# Nanobody mutations against a YkgJ family cysteine cluster protein

The target is a YkgJ family cysteine cluster protein from Oscillospiraceae.

Target sequence: MTMLLNGLPIREVGMDEQVTYRCDCCGDCCRHVKDAIMLDSIDLCHLARHFNIPASEVIDRYASAVPLDESGYPIFLLNTAGPDDACVFLRNNRCTVQAAKPRACRLYPFTAGPGKKGRELRYYLCLEKPRHFTAGQIRVGSWLREHFSDEDRLFMTGEYDVIPELSKLLRSLPQTKQKRAMTSLLFFRYLSFDPMRPFLPQYAQNNRELMQALQYLASEKEEIT

Starting nanobody, numbered sequentially along the chain: QVQLQESGGGLEQAGDSLRLSCAASGLTFSLFAMGWFRQAPGKEREFVAYISGSGSRTYYTNSVKGRFTISRDNAKNTVYLQMNSLKPEDTAVYYCARQKNFLTIFSDDDVQYWGQGTQVTVSS

Predicted starting complex, target first:
């Protein structure tokens, strides 16, 4: 069965599976990545801490917004440059933000997706760069324990619960309320984080406040004019 | 909200060419990846071709590489499948498909928006 993520072939992997993989520091995983690397709020916080700047400035400098779907839910994609569509952080075949790499980059050659039972995650091997898959051996579970933290897992399962509900609420709002809803969503989902404080407590509180704000907008009676 | 309508199917001889079209309704067509799947009688639906929202990336199943070309015209909200050097094995109902949202895996199980299908029959 063919499965693609952002036009790149993937296959599902089990935690006990061994795969042939070796990084040879060629920089290829950071090239041809236009519209391929999403920056979630956890990534924005990590980069904001790393650069000692607000998350809004991380977005302004390094990302571009696109809508997720017809709901208009905004997501941010890491900028690319040059004829190779190389990640903005790639220099001399090395990542200039190695200590603050986005979650997607830390997981490479793997990616994660939703499981059938809510809080489970499914993992996939990216097959794009065949050069990396000719030598070496890694065990999937061992790689994930090293590169994909409990914070990352809790964030991702949280997003699989929250984003569908947010999209549904956004679709339910009349157009007269869409700008107010987008302003609240951007603030609570991406901007209202102190990067020097623990991420997950802020994430949980911001989600609660956002849901309350959107539910209030949905129940707010329209003025008669 | 999203509606997809295929056209251009028909009966062809082996070695001939055929062009399928898929017209999409709804806003933001250029943001979403599109693809073609096909289902032969008694078989499961299989992936044929993929094109990104901008058209900058394409991917093909091995059996059609070099023979089929997917393209899109975002001004017309239309995606195309040019099928050259047709073989009897290409006989199937062809379905246009759109990515559910930007984050989803593009596969038979994860695509949410399907066309009604158009029959392509290739005789030997």
């Amino acid at each position: 069965m063919t499965m693609l993520l952002n036009g790149l072939p993937i296959r599902e992997v089990g935690m006990d599976e061994q795969v042939t993989y070796r990084c040879d520091c060629c920089g290829d995983c950071c090239r041809h990545v236009k519209d391929a690397i999403m920056l979630d709020s956890i990534d924005l916080c990590h980069l904001a801490r790393h650069f000692n700047i607000p998350a809004s400035e991380v977005i302004d400098r390094y990302a571009s917004a696109v809508p997720l779907d017809e709901s208009g839910y905004p997501i941010f994609l890491l900028n690319t440059a040059g004829p190779d569509d190389a990640c903005v952080f790639l220099r001399n075949n090395r990542c200039t933000v190695q200590a603050a790499k986005p979650r997607a980059c830390r997981l490479y050659p793997f990616t994660a997706g939703p499981g059938k039972k809510g809080r489970e995650l499914r993992y996939y091997l990216c097959l794009e760069k065949p050069r990396h898959f000719t030598a070496g051996q890694i065990r999937v579970g061992s790689w994930l324990r090293e590169h994909f933290s409990d914070e990352d897992r809790l964030f991702m399962t949280g997003e699989y619960d929250v984003i569908p509900e947010l999209s549904k609420l956004l679709r339910s709002l009349p157009q007269t309320k869409q700008k107010r809803a987008m302003t609240s969503l951007l603030f609570f989902r991406y901007l209202s984080f102190d990067p020097m404080r623990p991420f997950l407590p802020q994430y949980a509180q911001n989600n609660r406040e956002l849901m309350q704000a959107l539910q209030y907008l949905a129940s707010e009676k329209e003025e008669i004019t | 909200q999203v509606q997809l309508q295929e056209s251009g199917g028909g009966l062809e001889q082996a070695g001939d060419s055929l062009r399928l079209s898929c017209a999409a309704s709804g806003l933001t067509f250029s943001l979403f990846a599109m693809g073609w799947f096909r289902q032969a009688p008694g078989k499961e639906r299989e992936f044929v071709a993929y094109i990104s929202g901008s058209g900058s990336r394409t991917y093909y199943t091995n059996s059609v590489k070099g023979r089929f070309t997917i393209s899109r015209d975002n001004a017309k909200n239309t995606v195309y499948l040019q099928m050259n050097s047709l073989k009897p094995e290409d006989t199937a109902v062809y379905y246009c498909a759109r990515q559910k949202n930007f984050l989803t895996i593009f596969s038979d199980d994860d695509v949410q928006y399907w066309g009604q299908g158009t029959q392509v029959t290739v005789s030997s």

All structures and binding changes described here are computational predictions, not experimental observations.

## The framework face and neighboring loops

The first variant changes the binder's Y to W at position 59, L to K at 103 and S to N at 107. In CDR2, Y59 lies against target T2, L4 and P9; in CDR3, L103 touches target M38 and L68, and S107 meets target M3. The set is predicted to destabilize the complex greatly. No reliable pose emerges, though placing a charge among nonpolar side chains is a plausible cost.

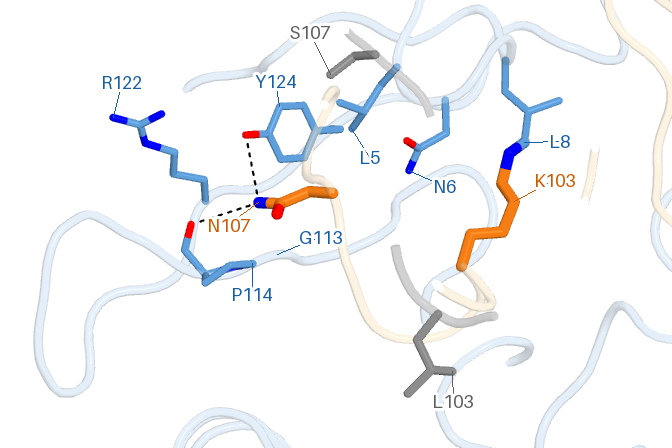
L to K at 103 and S to N at 107 near target L5, N6 and Y124, with old side chains gray, new ones orange and target residues blue. Each close-up shows one of several predicted models, with close polar atoms joined by dashes; the text follows the consensus of the predictions, so the two can differ.

Next come L to Y at position 31, Y to F at 50 and F to Y at 106. Binder L31 rests on target P67, Y50 covers target L4 and G7 and hydrogen-bonds to the G7 backbone, and F106 pairs backbone to backbone with target L4. This variant is expected to reduce affinity sharply. Its placement is uncertain, but phenylalanine lacks the hydroxyl for the G7 bond, which may contribute.

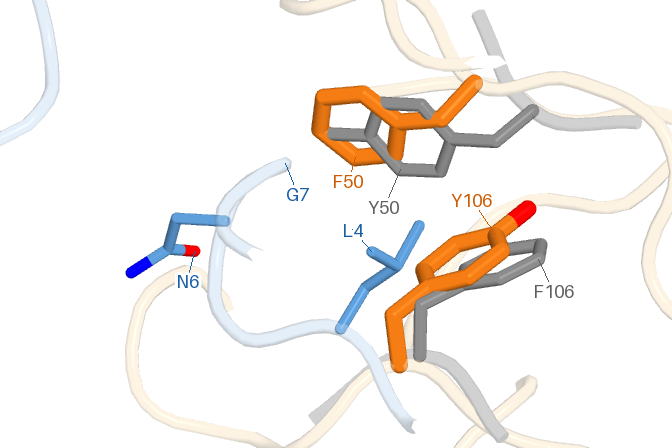
Y to F at 50 and Y in place of F at 106, beside target L4, N6 and G7.

Another variant combines F to Y at position 32, Y to F at 59 and I to T at 105. Binder F32 touches target L68 and D69, Y59 covers target T2, L4 and P9, and I105 nestles among target M3, I10 and Y124. It comes out far behind in the prediction. Binder Y32 and S56 gain hydrogen bonds to target E70 and D35, respectively, but Y32 leaves L68, F59 leaves T2, and T105 keeps only M3. The new polar contacts probably cannot repay the lost hydrophobic burial.

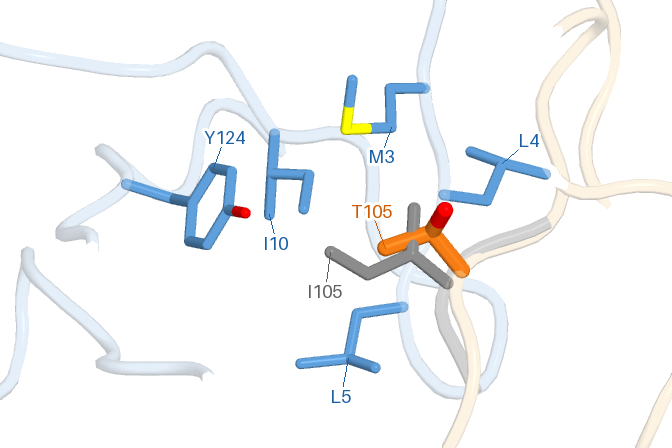
I to T at 105, with target M3, I10 and Y124.

L to T at position 31, Y to M at 59 and F to L at 106 alter the binder residues that meet target P67, the T2/L4/P9 surface and the L4 backbone, respectively. The combination is computed to be highly unfavorable. Without a trustworthy pose, the loss of two aromatic rings is only a tentative explanation.

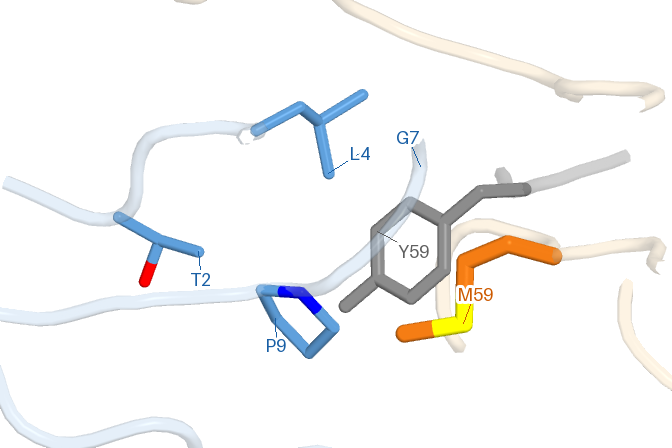
Y to M at 59, with target T2, L4 and P9.

## CDR3 and its surroundings

The next mutations are T to L at position 28, N to Y at 101 and T to S at 104. Binder T28 grazes target E70, N101 leans on target L68, and T104 just reaches target L5. Together they are predicted to stabilize the complex, and this becomes the parent sequence. L28 now rests on target P67, Y101 stays on L68, and S104 brushes target L4 and L5. Binder F102 gains target V66, while L103 loses target M38 and L68. Added nonpolar contact around P67 may help, though no mutation is isolated.

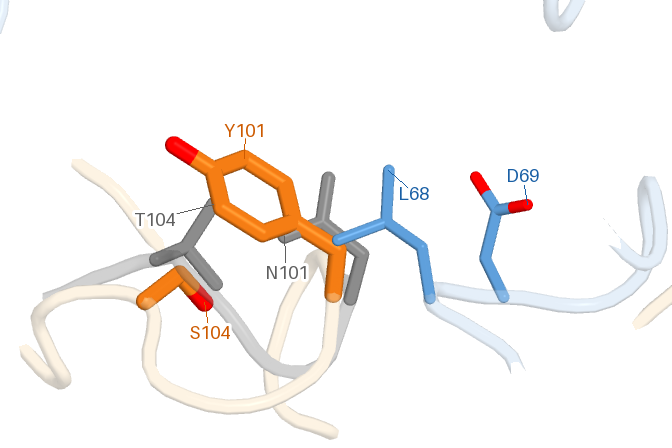
N to Y at 101 and T to S at 104, with target L68 and D69.

On this parent, a variant makes Y to L at position 50, R to N at 98 and F to Y at 106. Binder Y50 and F106 bond to the target backbone at G7 and L4, and R98 forms a salt bridge with target E70. The changes are predicted to diminish binding severely. No dependable pose results, but leucine cannot supply the hydroxyl, nor asparagine the charge, so two polar anchors are probably lost.

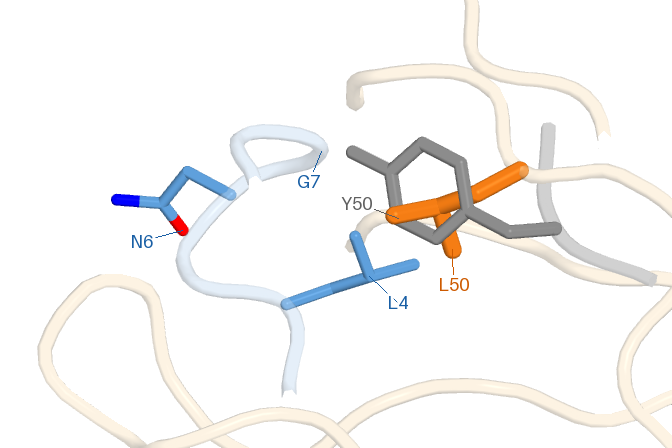
Y to L at 50, with target L4, N6 and G7.

A single mutation, Q to G at position 112, affects a CDR3 residue with no lasting target contact. It is expected to enhance affinity and joins the parent sequence. Glycine makes no steady contact either, so the interface does not explain the gain; an effect on loop shape is possible.

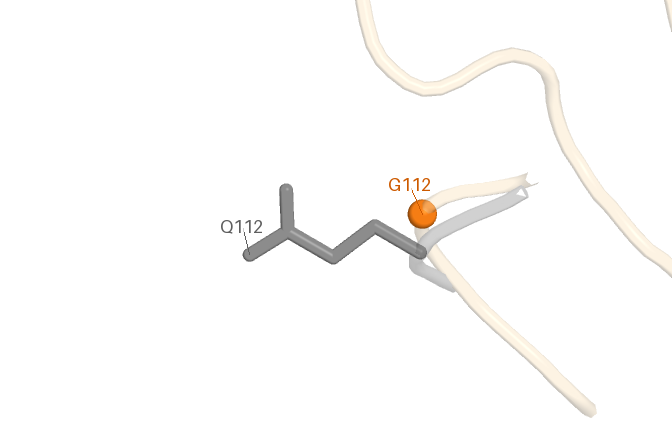
Q to G at 112, with no target residue close enough to draw.

Y to G at position 101 removes the binder ring lying on target L68. Predicted binding is essentially unchanged, and the parent keeps tyrosine. G101 only skims target L68 and D69, while binder F102 picks up target D35. The ring appears dispensable, or its neighbor compensates.

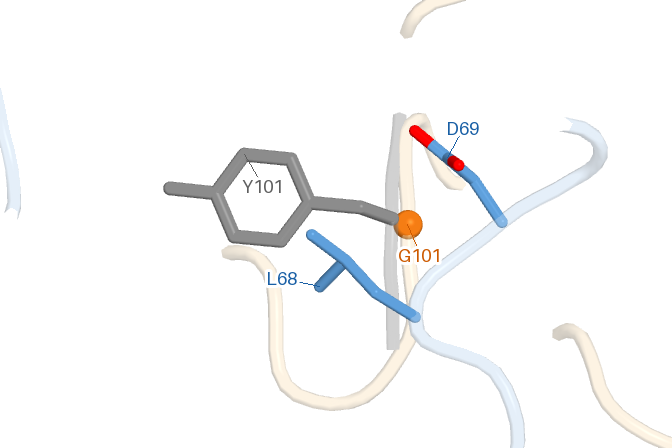
Y to G at 101, with target L68 and D69.

The following variant has Y to L at position 59, F to Y at 106 and D to N at 109. In the parent, Y59 covers target L4 and P9, F106 bonds to the L4 backbone, and D109 has no steady partner. The trio is computed to be strongly unfavorable. Y106 keeps the backbone bond and N109 grazes target M1, but L59 loses P9 and binder F32 loses target L68. Leucine may be a poor substitute for a flat ring spanning two nonpolar residues.

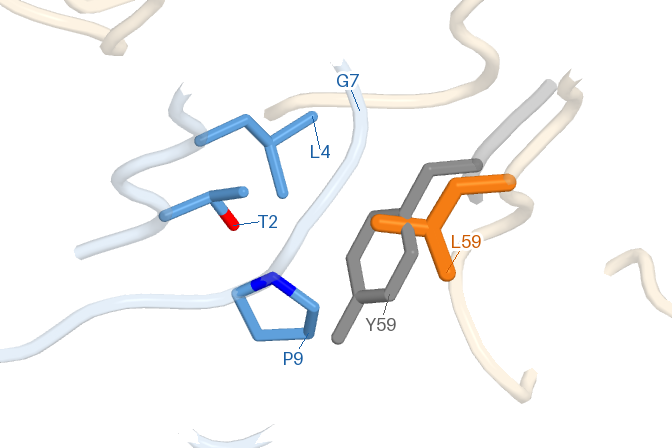
Y to L at 59, with target T2, L4 and P9.

## CDR1 and the target's P67 to E70 stretch

L to I at position 28 comes with F to Y at 32 and Y to N at 101. Parent L28 now touches target P67 and E70, F32 touches target L68 and D69, and Y101 also meets L68. The variant comes out behind in the prediction. I28 keeps only P67, although Y32 adds a hydrogen bond to the D69 backbone and N101 holds L68. Isoleucine branches closer to the backbone and may fit this surface less well.

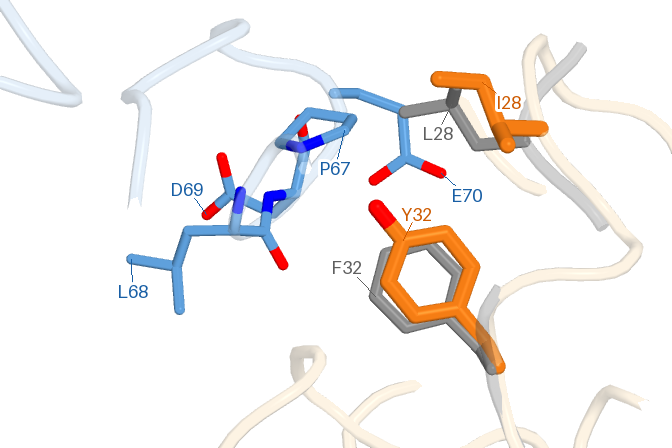
F to Y at 32 and L to I at 28, along target P67 to E70.

L to I at position 28 is then joined by K to R at 100 and S to V at 104. Binder L28 spans target P67 and E70, whereas K100 only brushes target D69, and S104 target L4 and L5. This set is expected to reduce affinity markedly. I28 again loses E70, R100 and V104 remain marginal contacts, and binder Y101 gains D69. These small shifts hardly explain so large a drop; valine might constrain the CDR3 backbone.

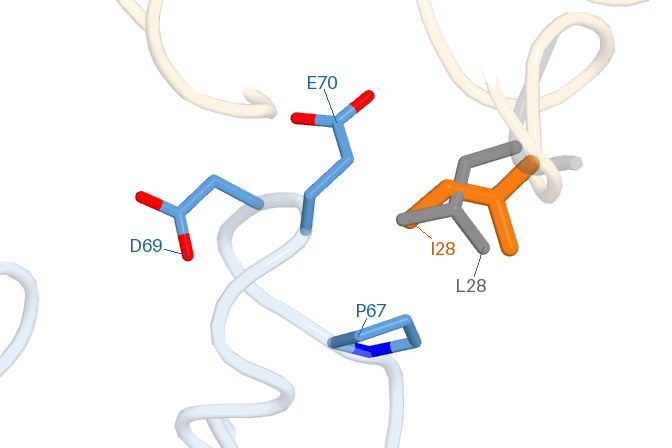
L to I at 28, with target P67, D69 and E70.

L to T at position 28, Y to N at 101 and S to T at 104 restore the starting residues where the parent meets target P67 and E70, rests on L68, and grazes L4 and L5. The reversal is predicted to destabilize the complex substantially. T28 barely reaches E70, N101 keeps L68, and T104 has no steady contact. Since position 101 tolerates glycine, position 28 or 104 is the likelier source of the loss.

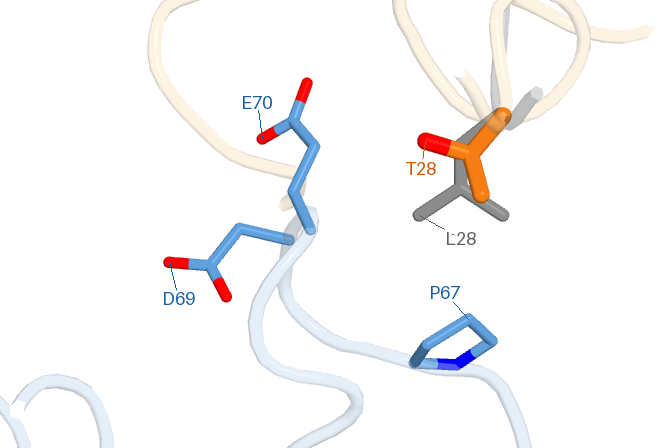
L to T at 28, with target P67, D69 and E70.

Phenylalanines arrive through L to F at position 28, Y to F at 59 and L to F at 103. The parent residues touch target P67 and E70, target L4 and P9, and target N6, A36 and M38, respectively. The result is computed to be unfavorable. F28 adds target D69, F59 keeps its partners, and F103 trades N6 for target I75 and L77. The contacts offer no clear cause, though the extra bulk could introduce strain.

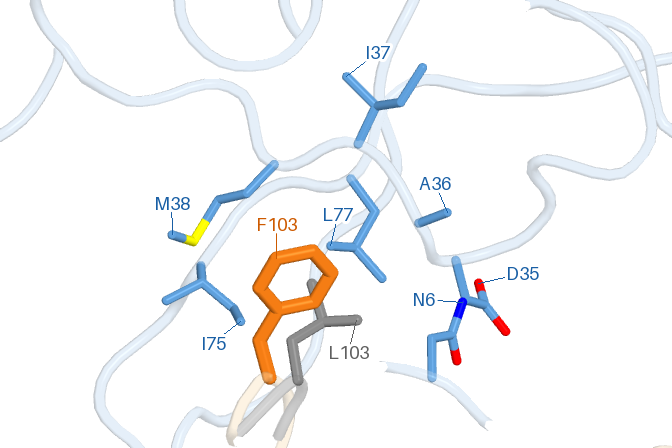
L to F at 103, among target A36, M38, I75 and L77.

Another combination is L to D at position 28, L to F at 31 and Y to G at 101. Both binder leucines touch target P67, L28 also reaches target E70, and Y101 lies on target L68. It is predicted to diminish binding. D28 keeps only P67, F31 adds target V66, and G101 makes only glancing contact. Repulsion between the new aspartate and the target's acidic D69 and E70 is a reasonable suspicion.

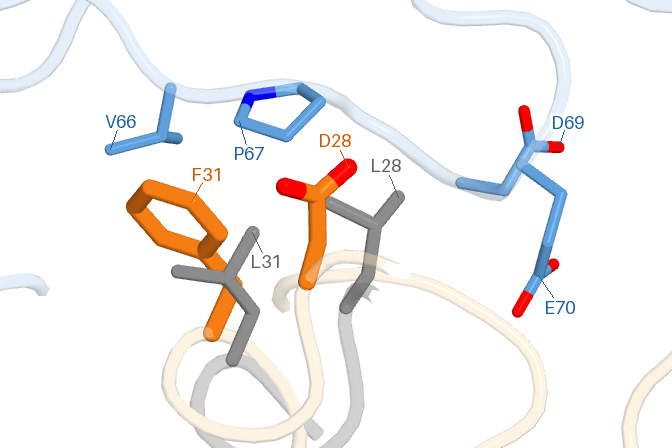
L to D at 28 and L to F at 31, with target V66, P67, D69 and E70.

L to W at position 28 accompanies R to M at 57 and S to D at 107. Binder L28 sits on target P67 and E70, R57 hydrogen-bonds to the backbone of target N6 and H32, and S107 touches target M3. This variant comes out well behind in the prediction, by a wide margin. W28 spreads onto target D69 and G72 and D107 keeps M3, while M57 exchanges the hydrogen bonds for contact with target L8. Those lost bonds, or a charge beside methionine, may outweigh the broader coverage.

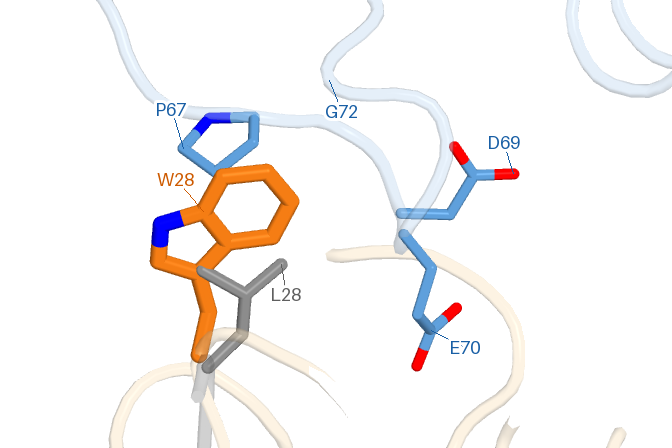
L to W at 28, with target P67, D69, E70 and G72.

## CDR3 against target L68 and I75

A further variant makes S to N at position 52, Q to E at 99 and F to V at 102. Binder S52 and Q99 have no steady target contact, while F102 lies among target V66, L68, I75 and L77 and pairs with the L68 backbone. The set is predicted to boost binding and is carried forward. V102 retains the backbone bond and contact with L68 and I75; N52 and E99 still lack steady partners. Binder Y50 gains target N6, and F32 loses L68. Valine's preference for an extended backbone might favor the pairing, but the other mutations could act indirectly.

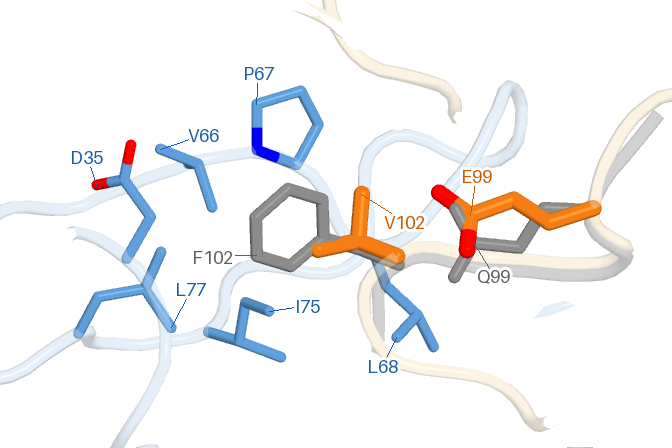
F to V at 102 and Q to E at 99, with target V66, L68, I75 and L77.

## The whole interface

That variant is the best overall and comes out far ahead of the starting nanobody in the prediction. It carries the new binder residues L28, N52, E99, Y101, V102, S104 and G112, and its interface is modelled with confidence.

Final sequence: QVQLQESGGGLEQAGDSLRLSCAASGLLFSLFAMGWFRQAPGKEREFVAYINGSGSRTYYTNSVKGRFTISRDNAKNTVYLQMNSLKPEDTAVYYCAREKYVLSIFSDDDVGYWGQGTQVTVSS

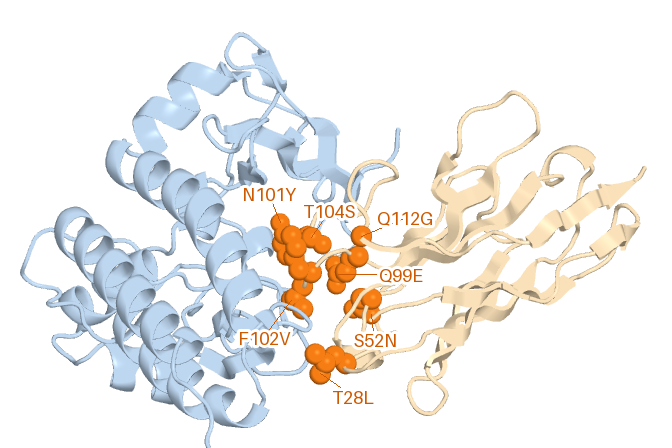
The final complex, with the target pale blue, the binder pale orange and side chains that differ from the start as orange spheres.

The predictions favor a binder that holds two stretches of target backbone, with position 106 bonded to L4 and position 102 to L68. Around target L4, they favor tyrosine at 50 for its bond to target G7, tyrosine at 59 across target L4 and P9, and a hydrophobic residue at 105 against target I10 and Y124. Framework F47 also covers L4 but is never varied.

Along target P67 to E70, the preferred binder has leucines at 28 and 31, phenylalanine at 32, and arginine at 98 to pair with E70. A compact valine suffices at 102, the side chain at 101 seems to matter little, and glycine at 112 improves predicted binding without steady target contact.

The predictions argue against removing the polar groups at 50 and 98, adding charge at 28, 103 or 107, and enlarging side chains merely to touch more of the target. Because those mutations all come in combinations, each warning remains an inference.